# Reading a Nanobody Interface, One Edit at a Time

The target is an HTH cro/C1-type domain-containing protein from Alteromonadales.

Target sequence: MLDQDEVNALISKNLRAIRLERGYSLQRLGDVLNCSNQQYSLFELNKNRIFAAQLALIADFYGVDIGYFFSE

Starting nanobody, numbered sequentially along the chain: QVQLQESGGGLVQAGGSLRLSCAASGTTSNIFLSGWYRQAPGKERELVAGITRLGTTFYADSVKGRFTISRDNAKNTVYLQMNSLKPEDTAVYYCAVEKRIGSSPFAVSEYWGQGTQVTVSS

Backbone model:
Amino acid sequence: MLDQDEVNALISKNLRAIRLERGYSLQRLGDVLNCSNQQYSLFELNKNRIFAAQLALIADFYGVDIGYFFSE
Amino acid sequence: QVQLQESGGGLVQAGGSLRLSCAASGTTSNIFLSGWYRQAPGKERELVAGITRLGTTFYADSVKGRFTISRDNAKNTVYLQMNSLKPEDTAVYYCAVEKRIGSSPFAVSEYWGQGTQVTVSS
Repeated sequence: MLDQDEVNALISKNLRAIRLERGYSLQRLGDVLNCSNQQYSLFELNKNRIFAAQLALIADFYGVDIGYFFSE
Repeated sequence: QVQLQESGGGLVQAGGSLRLSCAASGTTSNIFLSGWYRQAPGKERELVAGITRLGTTFYADSVKGRFTISRDNAKNTVYLQMNSLKPEDTAVYYCAVEKRIGSSPFAVSEYWGQGTQVTVSS
């Protein structure tokens, strides 16, 4: 079972992985979340915590189950 | 296989409005993202607006407040309402969709329409 710091790091890793695999820019994810690309990048760098609702929007955008972001 | 047919483009004066339609046919199950893109001569194609399976919409900064994307699921059709048009909105507008093609989160396919010309005169 992961603690909160480990879960946040895993979410950040998976956010970066899927964005790069799908070939999207940071700007595209900023547009999806209605935030700057710099603000979005902080989620990928594990510098800011992402809200559950933001993660749900991202899951919907990618067409994946939200559980992907919690998977190792 | 998905086929996309755009319509509604044309010539309009600055400040005017147009409504684009994108009708999807073929195997439209598993489409999770639909969107409008545009390309002006000599420029790269750019996102204009998108709509997700659950209905979340997002827009490029340049069109926020002026353009609205919407969807009619019964007709498999996505719309772009373009208000307060400016000469810089002149471009070929493309409809595109993304579809899941397998169980992997990375197994996706992208389909594009042929494009419709929008010309905004000053």

Every structure and every binding outcome in this document is computed by a model, not measured in an experiment.

## 1. T52R

Q: Thr52 sits in CDR2 of the binder. Its side chain hydrogen-bonds to the target's Asp60 and rests against Asp60 and Phe61. What happens when it becomes Arg, a long, positively charged residue facing an acid?

A: The edit is strongly disfavored by the calculation, and the starting design remains the incumbent. The model finds no placement it trusts, so no new contacts can be read. Opposite charge to Asp60 is evidently not enough here; the likely problem is size, since Arg is far bulkier than Thr.

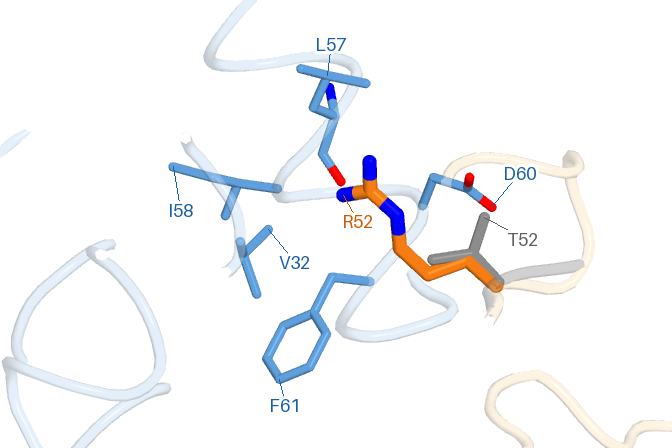
Close-up of T52R laid onto the earlier design's pose, with the old side chain in gray, the new one in orange and the target's Val32, Leu57, Ile58, Asp60 and Phe61 in blue. Only one of the repeated predictions is pictured each time, with dashes for its possible hydrogen bonds; some don't hold up in repeat predictions, and the text doesn't count them.

## 2. T52I

Q: The same CDR2 residue, Thr52, now becomes Ile. Ile is branched like Thr but has no hydroxyl group. Can it stand in for a residue that both hydrogen-bonds to the target's Asp60 and touches Phe61?

A: The predicted effect is negative, and large. The incumbent is unchanged, and again the mutant has no reliable modelled position. A plausible reason is polarity: Ile's side chain cannot hydrogen-bond, so Asp60 would lose its partner.

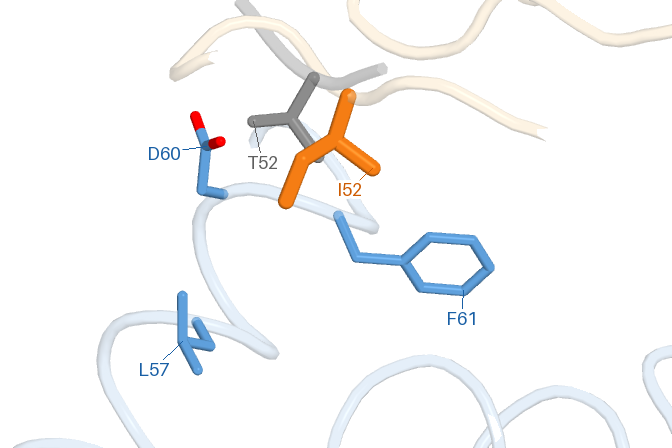
Close-up of T52I, with the target's Leu57, Asp60 and Phe61.

## 3. S29F + N30G + E98R

Q: Two edits fall in CDR1, where Ser29 and Asn30 make no steady contact with the target. The third is in CDR3, where Glu98 hydrogen-bonds to the target's Tyr24. How does the mutant fare with Phe, Gly and Arg in these places?

A: It is computed to be highly unfavorable, and the incumbent stands. The model does not settle on a dependable pose, so the fate of the Tyr24 contact is unknown. E98R reverses a charge near the target's Arg22 and Arg28, which may contribute, but three edits arrive together and none can be singled out.

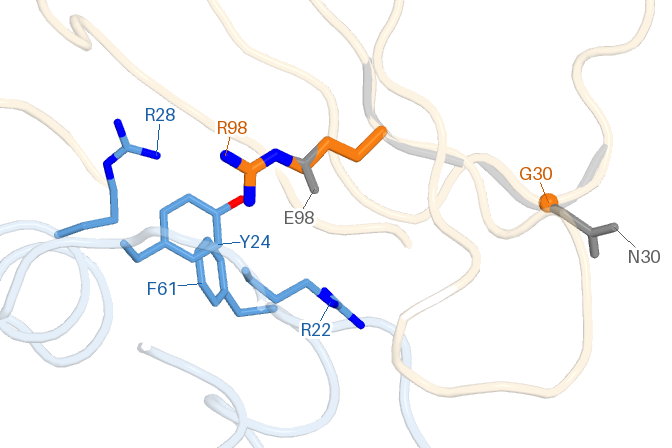
Close-up of E98R and N30G laid onto the earlier design's pose, with the target's Arg22, Tyr24, Arg28 and Phe61.

## 4. F32L + Y59L + P105F

Q: Phe32 in CDR1 lies against the target's Phe61, Tyr62 and Gly63. Tyr59 in CDR2 only grazes Asp31. Pro105 in CDR3 hydrogen-bonds to Arg22 through its backbone and touches Val64 and Tyr68. What if the two aromatic residues become Leu and the proline becomes Phe?

A: The calculation disfavors this mutant by a wide margin, so the incumbent is kept. No trustworthy pose emerges from which to list contacts. Losing the aromatic ring of Phe32 beside Phe61 and Tyr62 may hurt, though the trial cannot separate that from the other two edits.

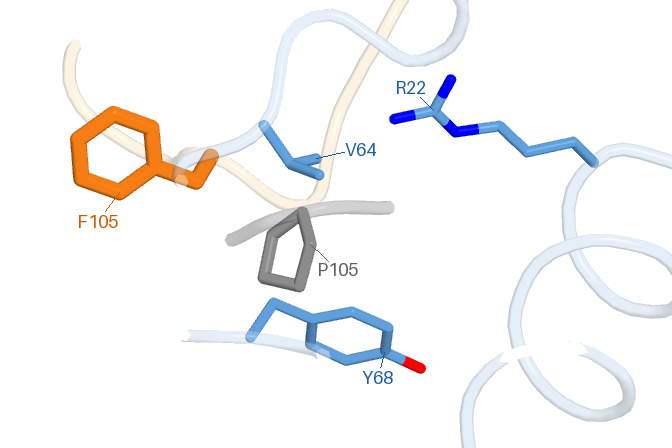
Close-up of P105F laid onto the earlier design's pose, with the target's Arg22, Val64 and Tyr68.

## 5. L33Y

Q: Leu33 in CDR1 rests on the target's Phe61. Tyr is larger and aromatic, and it carries a hydroxyl group. Is that a useful exchange?

A: The predicted effect is negative, though not drastically so, and Leu33 stays in the incumbent. Tyr33 keeps its contact with Phe61 and adds a hydrogen bond to Arg28, while the binder's Thr56 gains one to Asp60. Yet the binder's Phe32 and Thr52 both lose their contact with Phe61. The larger ring probably crowds these neighbors, and the new hydrogen bonds do not make up for it.

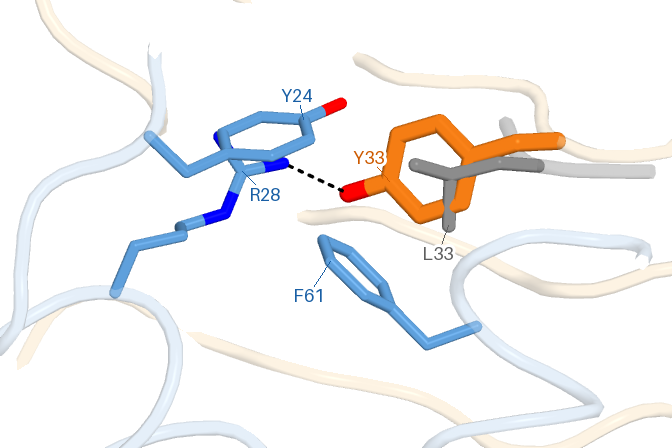
Close-up of L33Y, with the target's Tyr24, Arg28 and Phe61.

## 6. V108I

Q: Val108 in CDR3 lies against the target's Arg22. Ile has the same hydrophobic character and is one carbon larger. Does the extra carbon matter?

A: Hardly at all: the edit is computed to be neither favorable nor unfavorable, and the incumbent keeps Val. Ile108 touches Arg22 just as Val108 does. Such similar side chains would be expected to behave alike.

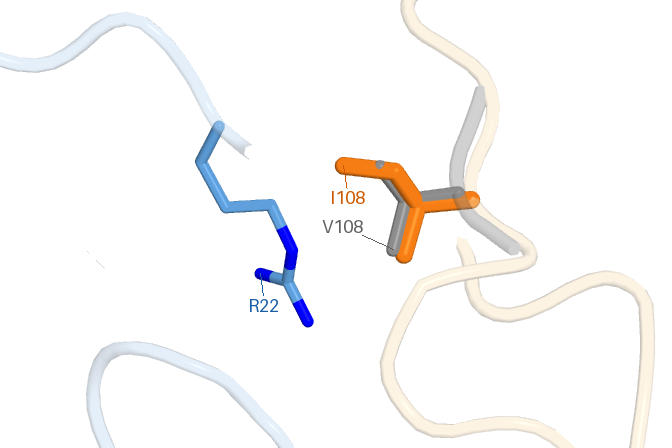
Close-up of V108I, with the target's Arg22.

## 7. T52H

Q: Back in CDR2, Thr52 is exchanged for His. His can hydrogen-bond, as Thr does to the target's Asp60, but it brings a ring to the spot beside Phe61. Does it serve?

A: His is heavily disfavored by the calculation, and Thr52 remains in the incumbent. The mutant's pose is too uncertain to give contacts. Since His retains the ability to hydrogen-bond, its greater size is the likelier difficulty, as it may be for Arg.

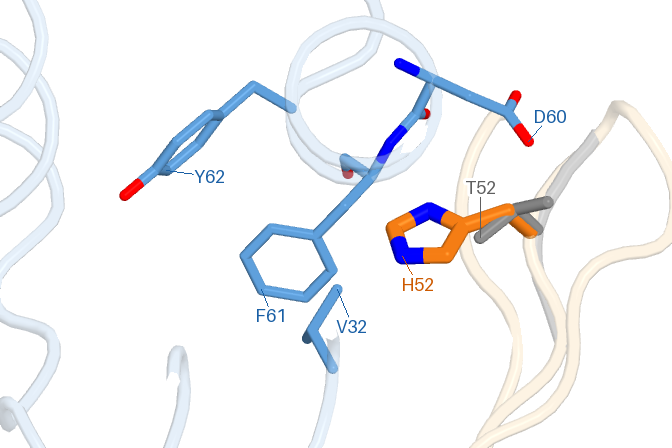
Close-up of T52H laid onto the earlier design's pose, with the target's Val32, Asp60, Phe61 and Tyr62.

## 8. L33R + G55S + F106M

Q: Leu33 in CDR1 touches the target's Phe61, and Gly55 in CDR2 has no steady contact. Phe106 in CDR3 lies against Ile18, Glu21 and Tyr68. What do Arg, Ser and Met do in their places?

A: Together they are computed to be much less favorable than the incumbent, which holds. Arg33 still touches Phe61, and its side chain hydrogen-bonds to Tyr24 and to the backbone of Phe61. Ser55 makes no steady contact. Met106 keeps Ile18 and Glu21 but exchanges Tyr68 for Arg22. Elsewhere, binder residues Phe32, Thr52 and Thr56 lose contacts with Phe61, Asp60 and Leu57 respectively. Those losses may outweigh the gains, but the trial does not show which edit causes them.

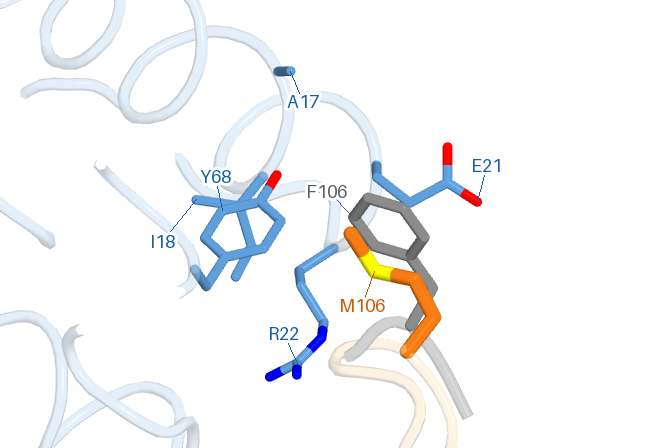
Close-up of F106M, with the target's Ala17, Ile18, Glu21, Arg22 and Tyr68.

## 9. L33A

Q: Here CDR1's Leu33, the neighbor of the target's Phe61, is cut back to Ala on its own. How much does the rest of the Leu side chain contribute?

A: A great deal, by this prediction: the effect is strongly negative, and Leu33 stays in the incumbent. The model offers no firm pose for the mutant. Ala is still hydrophobic but much smaller, so it probably covers too little of Phe61.

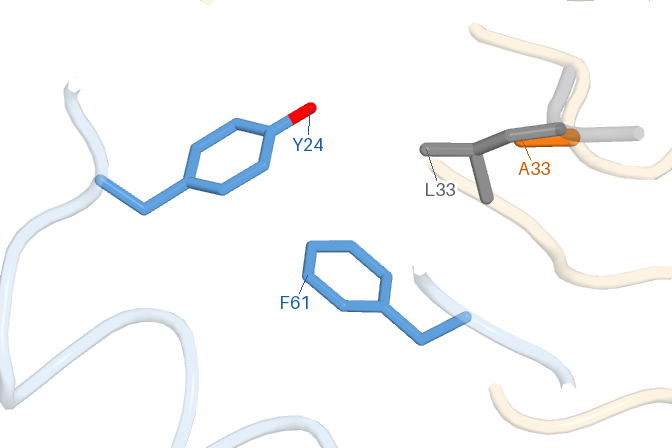
Close-up of L33A, with the target's Tyr24 and Phe61.

## 10. T52S

Q: Ser keeps the hydroxyl of Thr52 and drops its methyl group. Thr52 hydrogen-bonds to the target's Asp60 and also touches Phe61. Is the hydroxyl alone sufficient?

A: Not quite: the edit is disfavored by the calculation, though not drastically, and the incumbent keeps Thr. Ser52 still hydrogen-bonds to Asp60 and rests against it, but its contact with Phe61 is gone. The missing methyl is the likely reason.

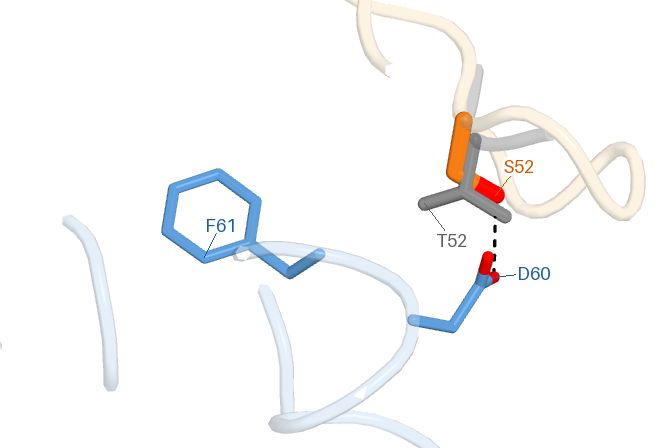
Close-up of T52S, with the target's Asp60 and Phe61.

## 11. L54W + F106G + V108T

Q: In CDR2, Leu54 touches the target's Asp60 and hydrogen-bonds to it through its backbone. In CDR3, Phe106 lies on Ile18, Glu21 and Tyr68, and Val108 on Arg22. What follows when these become Trp, Gly and Thr?

A: A large negative effect is predicted, and the incumbent is retained. The mutant lacks a credible modelled pose. Gly has no side chain to replace any of Phe106's contacts, which may matter, but the three edits cannot be told apart.

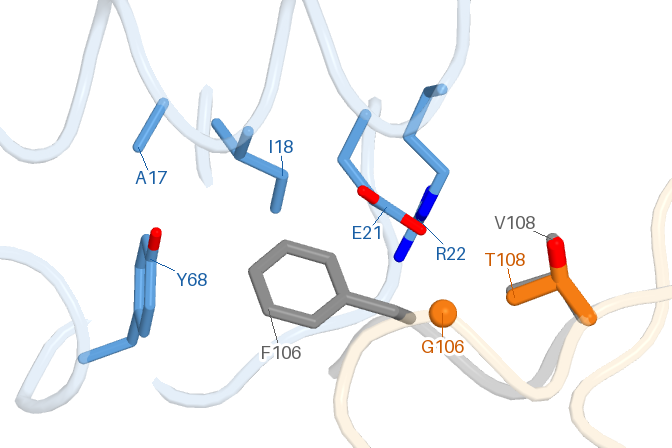
Close-up of F106G and V108T laid onto the earlier design's pose, with the target's Ala17, Ile18, Glu21, Arg22 and Tyr68.

## 12. F106A

Q: Now Phe106 in CDR3 changes alone, to Ala. The large ring touches the target's Ile18, Glu21 and Tyr68, and a methyl group takes its place. What is the consequence?

A: The edit is favored by the calculation, so F106A is carried forward into a new incumbent. Ala106 touches only Glu21, and the binder's Arg100 now lies close to the target's Arg22, a pairing of like charges. Neither change would be expected to help, so the contacts do not explain the gain.

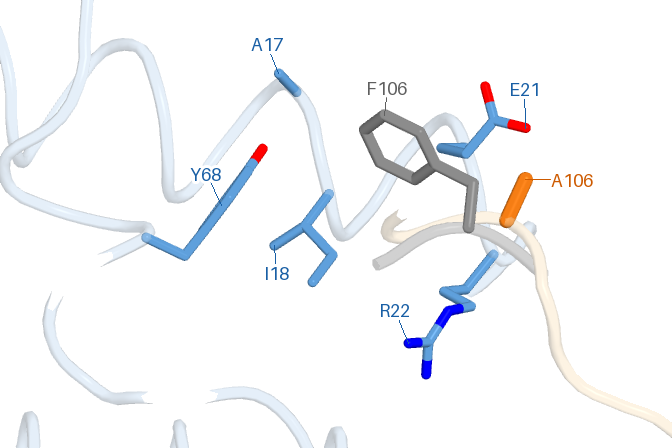
Close-up of F106A, with the target's Ala17, Ile18, Glu21, Arg22 and Tyr68.

## 13. Y59L

Q: Tyr59 in CDR2 only grazes the target's Asp31. With F106A in place, what does replacing Tyr59 with Leu do?

A: The mutant is computed to be less favorable than the incumbent, which keeps Tyr59. Leu59 grazes Asp31 in the same slight way, so the contacts offer no reason for the loss.

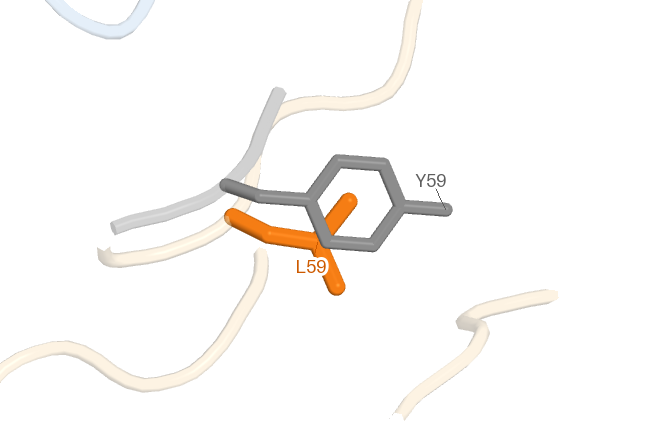
Close-up of Y59L, with no target residue close enough to be drawn.

## 14. R100H

Q: In the incumbent, Arg100 of CDR3 lies near the target's Arg22, like charge beside like charge. Does His, with less positive charge, improve matters?

A: No; the predicted effect is negative, and Arg100 stays. His100 touches Gly63, and its side chain hydrogen-bonds to that residue's backbone, while the binder's framework Tyr37 gains a hydrogen bond to Arg28. Against this, the binder's Phe32 loses its contact with Phe61. That loss may be part of the cost, but the contacts leave the result only partly explained.

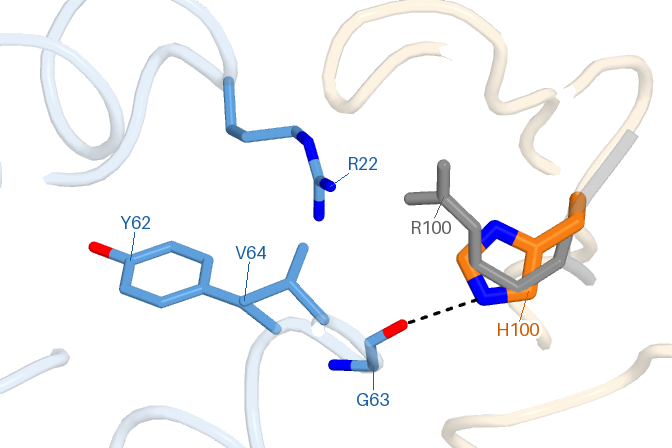
Close-up of R100H, with the target's Arg22, Tyr62, Gly63 and Val64.

## 15. F32E + T52E + R100S

Q: Phe32 in CDR1 covers the target's Phe61, Tyr62 and Gly63. Thr52 in CDR2 hydrogen-bonds to Asp60 and touches Phe61, and Arg100 in CDR3 sits near Arg22. What if the first two become Glu and the third Ser?

A: This combination is disfavored by the calculation, and the incumbent remains. The binder settles in a different pose, where Glu52 forms a salt bridge with the target's Arg16 while Glu32 and Ser100 have no steady contact. Acidic side chains near Asp60 would be repelled, which may explain the shift, though no single edit can be held responsible.

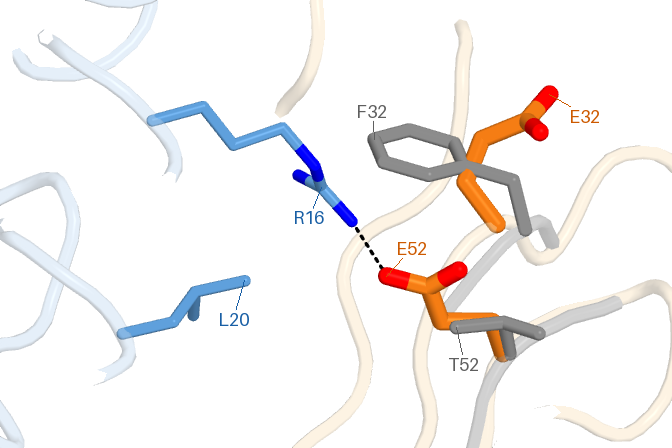
Close-up of F32E and T52E, with the old binder laid onto the new pose and the target's Arg16 and Leu20.

## 16. F32H + T52D + Y59N

Q: Phe32 and Thr52 change again, to His and Asp, and Tyr59, which grazes the target's Asp31, becomes Asn. Can these polar residues take over the contacts with Phe61, Tyr62, Gly63 and Asp60?

A: They are computed to be far less favorable, so the incumbent is untouched. The pose is not reliable enough to list contacts. Asp52 would place a negative charge near Asp60, a likely penalty, but the share of each edit is unknown.

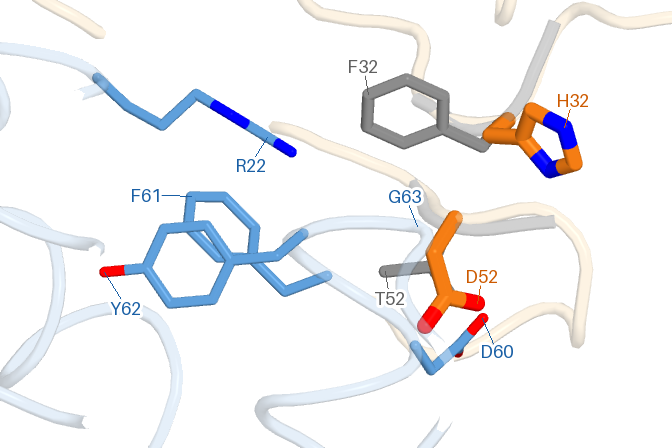
Close-up of F32H and T52D laid onto the earlier design's pose, with the target's Arg22, Asp60, Phe61, Tyr62 and Gly63.

## 17. T56F + F58H + I101T

Q: Two edits are in CDR2: Thr56 touches the target's Leu57, and Phe58 touches Val32 and Phe61. The third is in CDR3, where Ile101 has no steady contact. What do Phe, His and Thr bring?

A: The predicted effect is positive, and all three edits join F106A in the incumbent. Phe56 still rests on Leu57. His58 keeps Val32 and Phe61, adds contacts with Arg28 and Asp31, and hydrogen-bonds to Arg28, as does the binder's Tyr37. Thr101 has no steady contact. The polar contacts of His58 are a plausible source of the gain, but the edits are not tested separately.

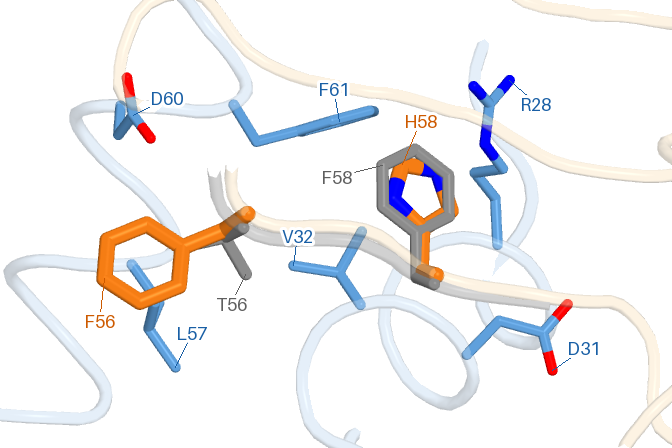
Close-up of F58H and T56F, with the target's Arg28, Asp31, Val32, Leu57, Asp60 and Phe61.

## The final design

The overall best is the mutant from trial 17, which carries F106A + T56F + F58H + I101T. It is computed to be far more favorable than the starting design, with a confidently modelled interface.

Final design: QVQLQESGGGLVQAGGSLRLSCAASGTTSNIFLSGWYRQAPGKERELVAGITRLGFTHYADSVKGRFTISRDNAKNTVYLQMNSLKPEDTAVYYCAVEKRTGSSPAAVSEYWGQGTQVTVSS

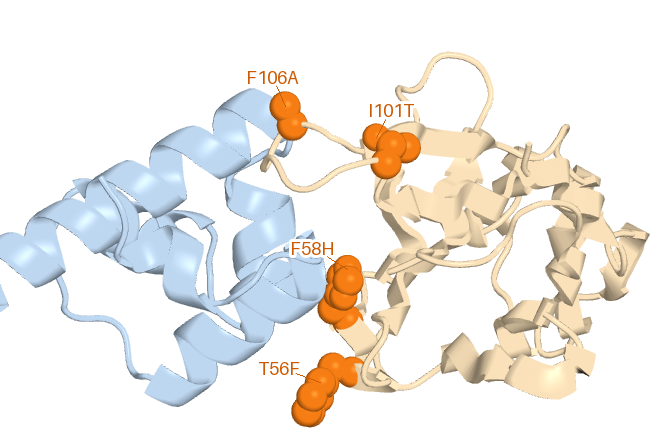
The whole final complex, with the target in pale blue, the binder in pale orange and the side chains that differ from the start as orange spheres.

## What this target wants from a binder

The predictions favor a binder centered on the target's Asp60 and Phe61. Position 52 has the clearest demands: a small side chain with both a hydroxyl and a methyl. Ser falls short, Ile, His and Arg do much worse, and the acids appear only in losing combinations. Position 33 calls for a mid-sized hydrophobic residue; Ala is too small, and Tyr disturbs its neighbors. Phe32 covers Phe61, Tyr62 and Gly63, and every mutant that replaces it loses, though always with other edits.

Around this center, position 58 may suit His, which reaches Arg28 and Asp31, and position 56 tolerates Phe against Leu57; both rest on one combined trial. At position 108, Val and Ile serve equally well beside Arg22. Ala is preferred to Phe at 106, Tyr to Leu at 59 and Arg to His at 100, for reasons the contacts do not make clear.

What to avoid is bulk or lost polarity at 52, and trimming at 33. Acidic residues facing Asp60 also look unwise, with the doubt that combined edits leave. A new hydrogen bond is no guarantee of a better prediction, especially when neighboring residues lose their hold on Phe61.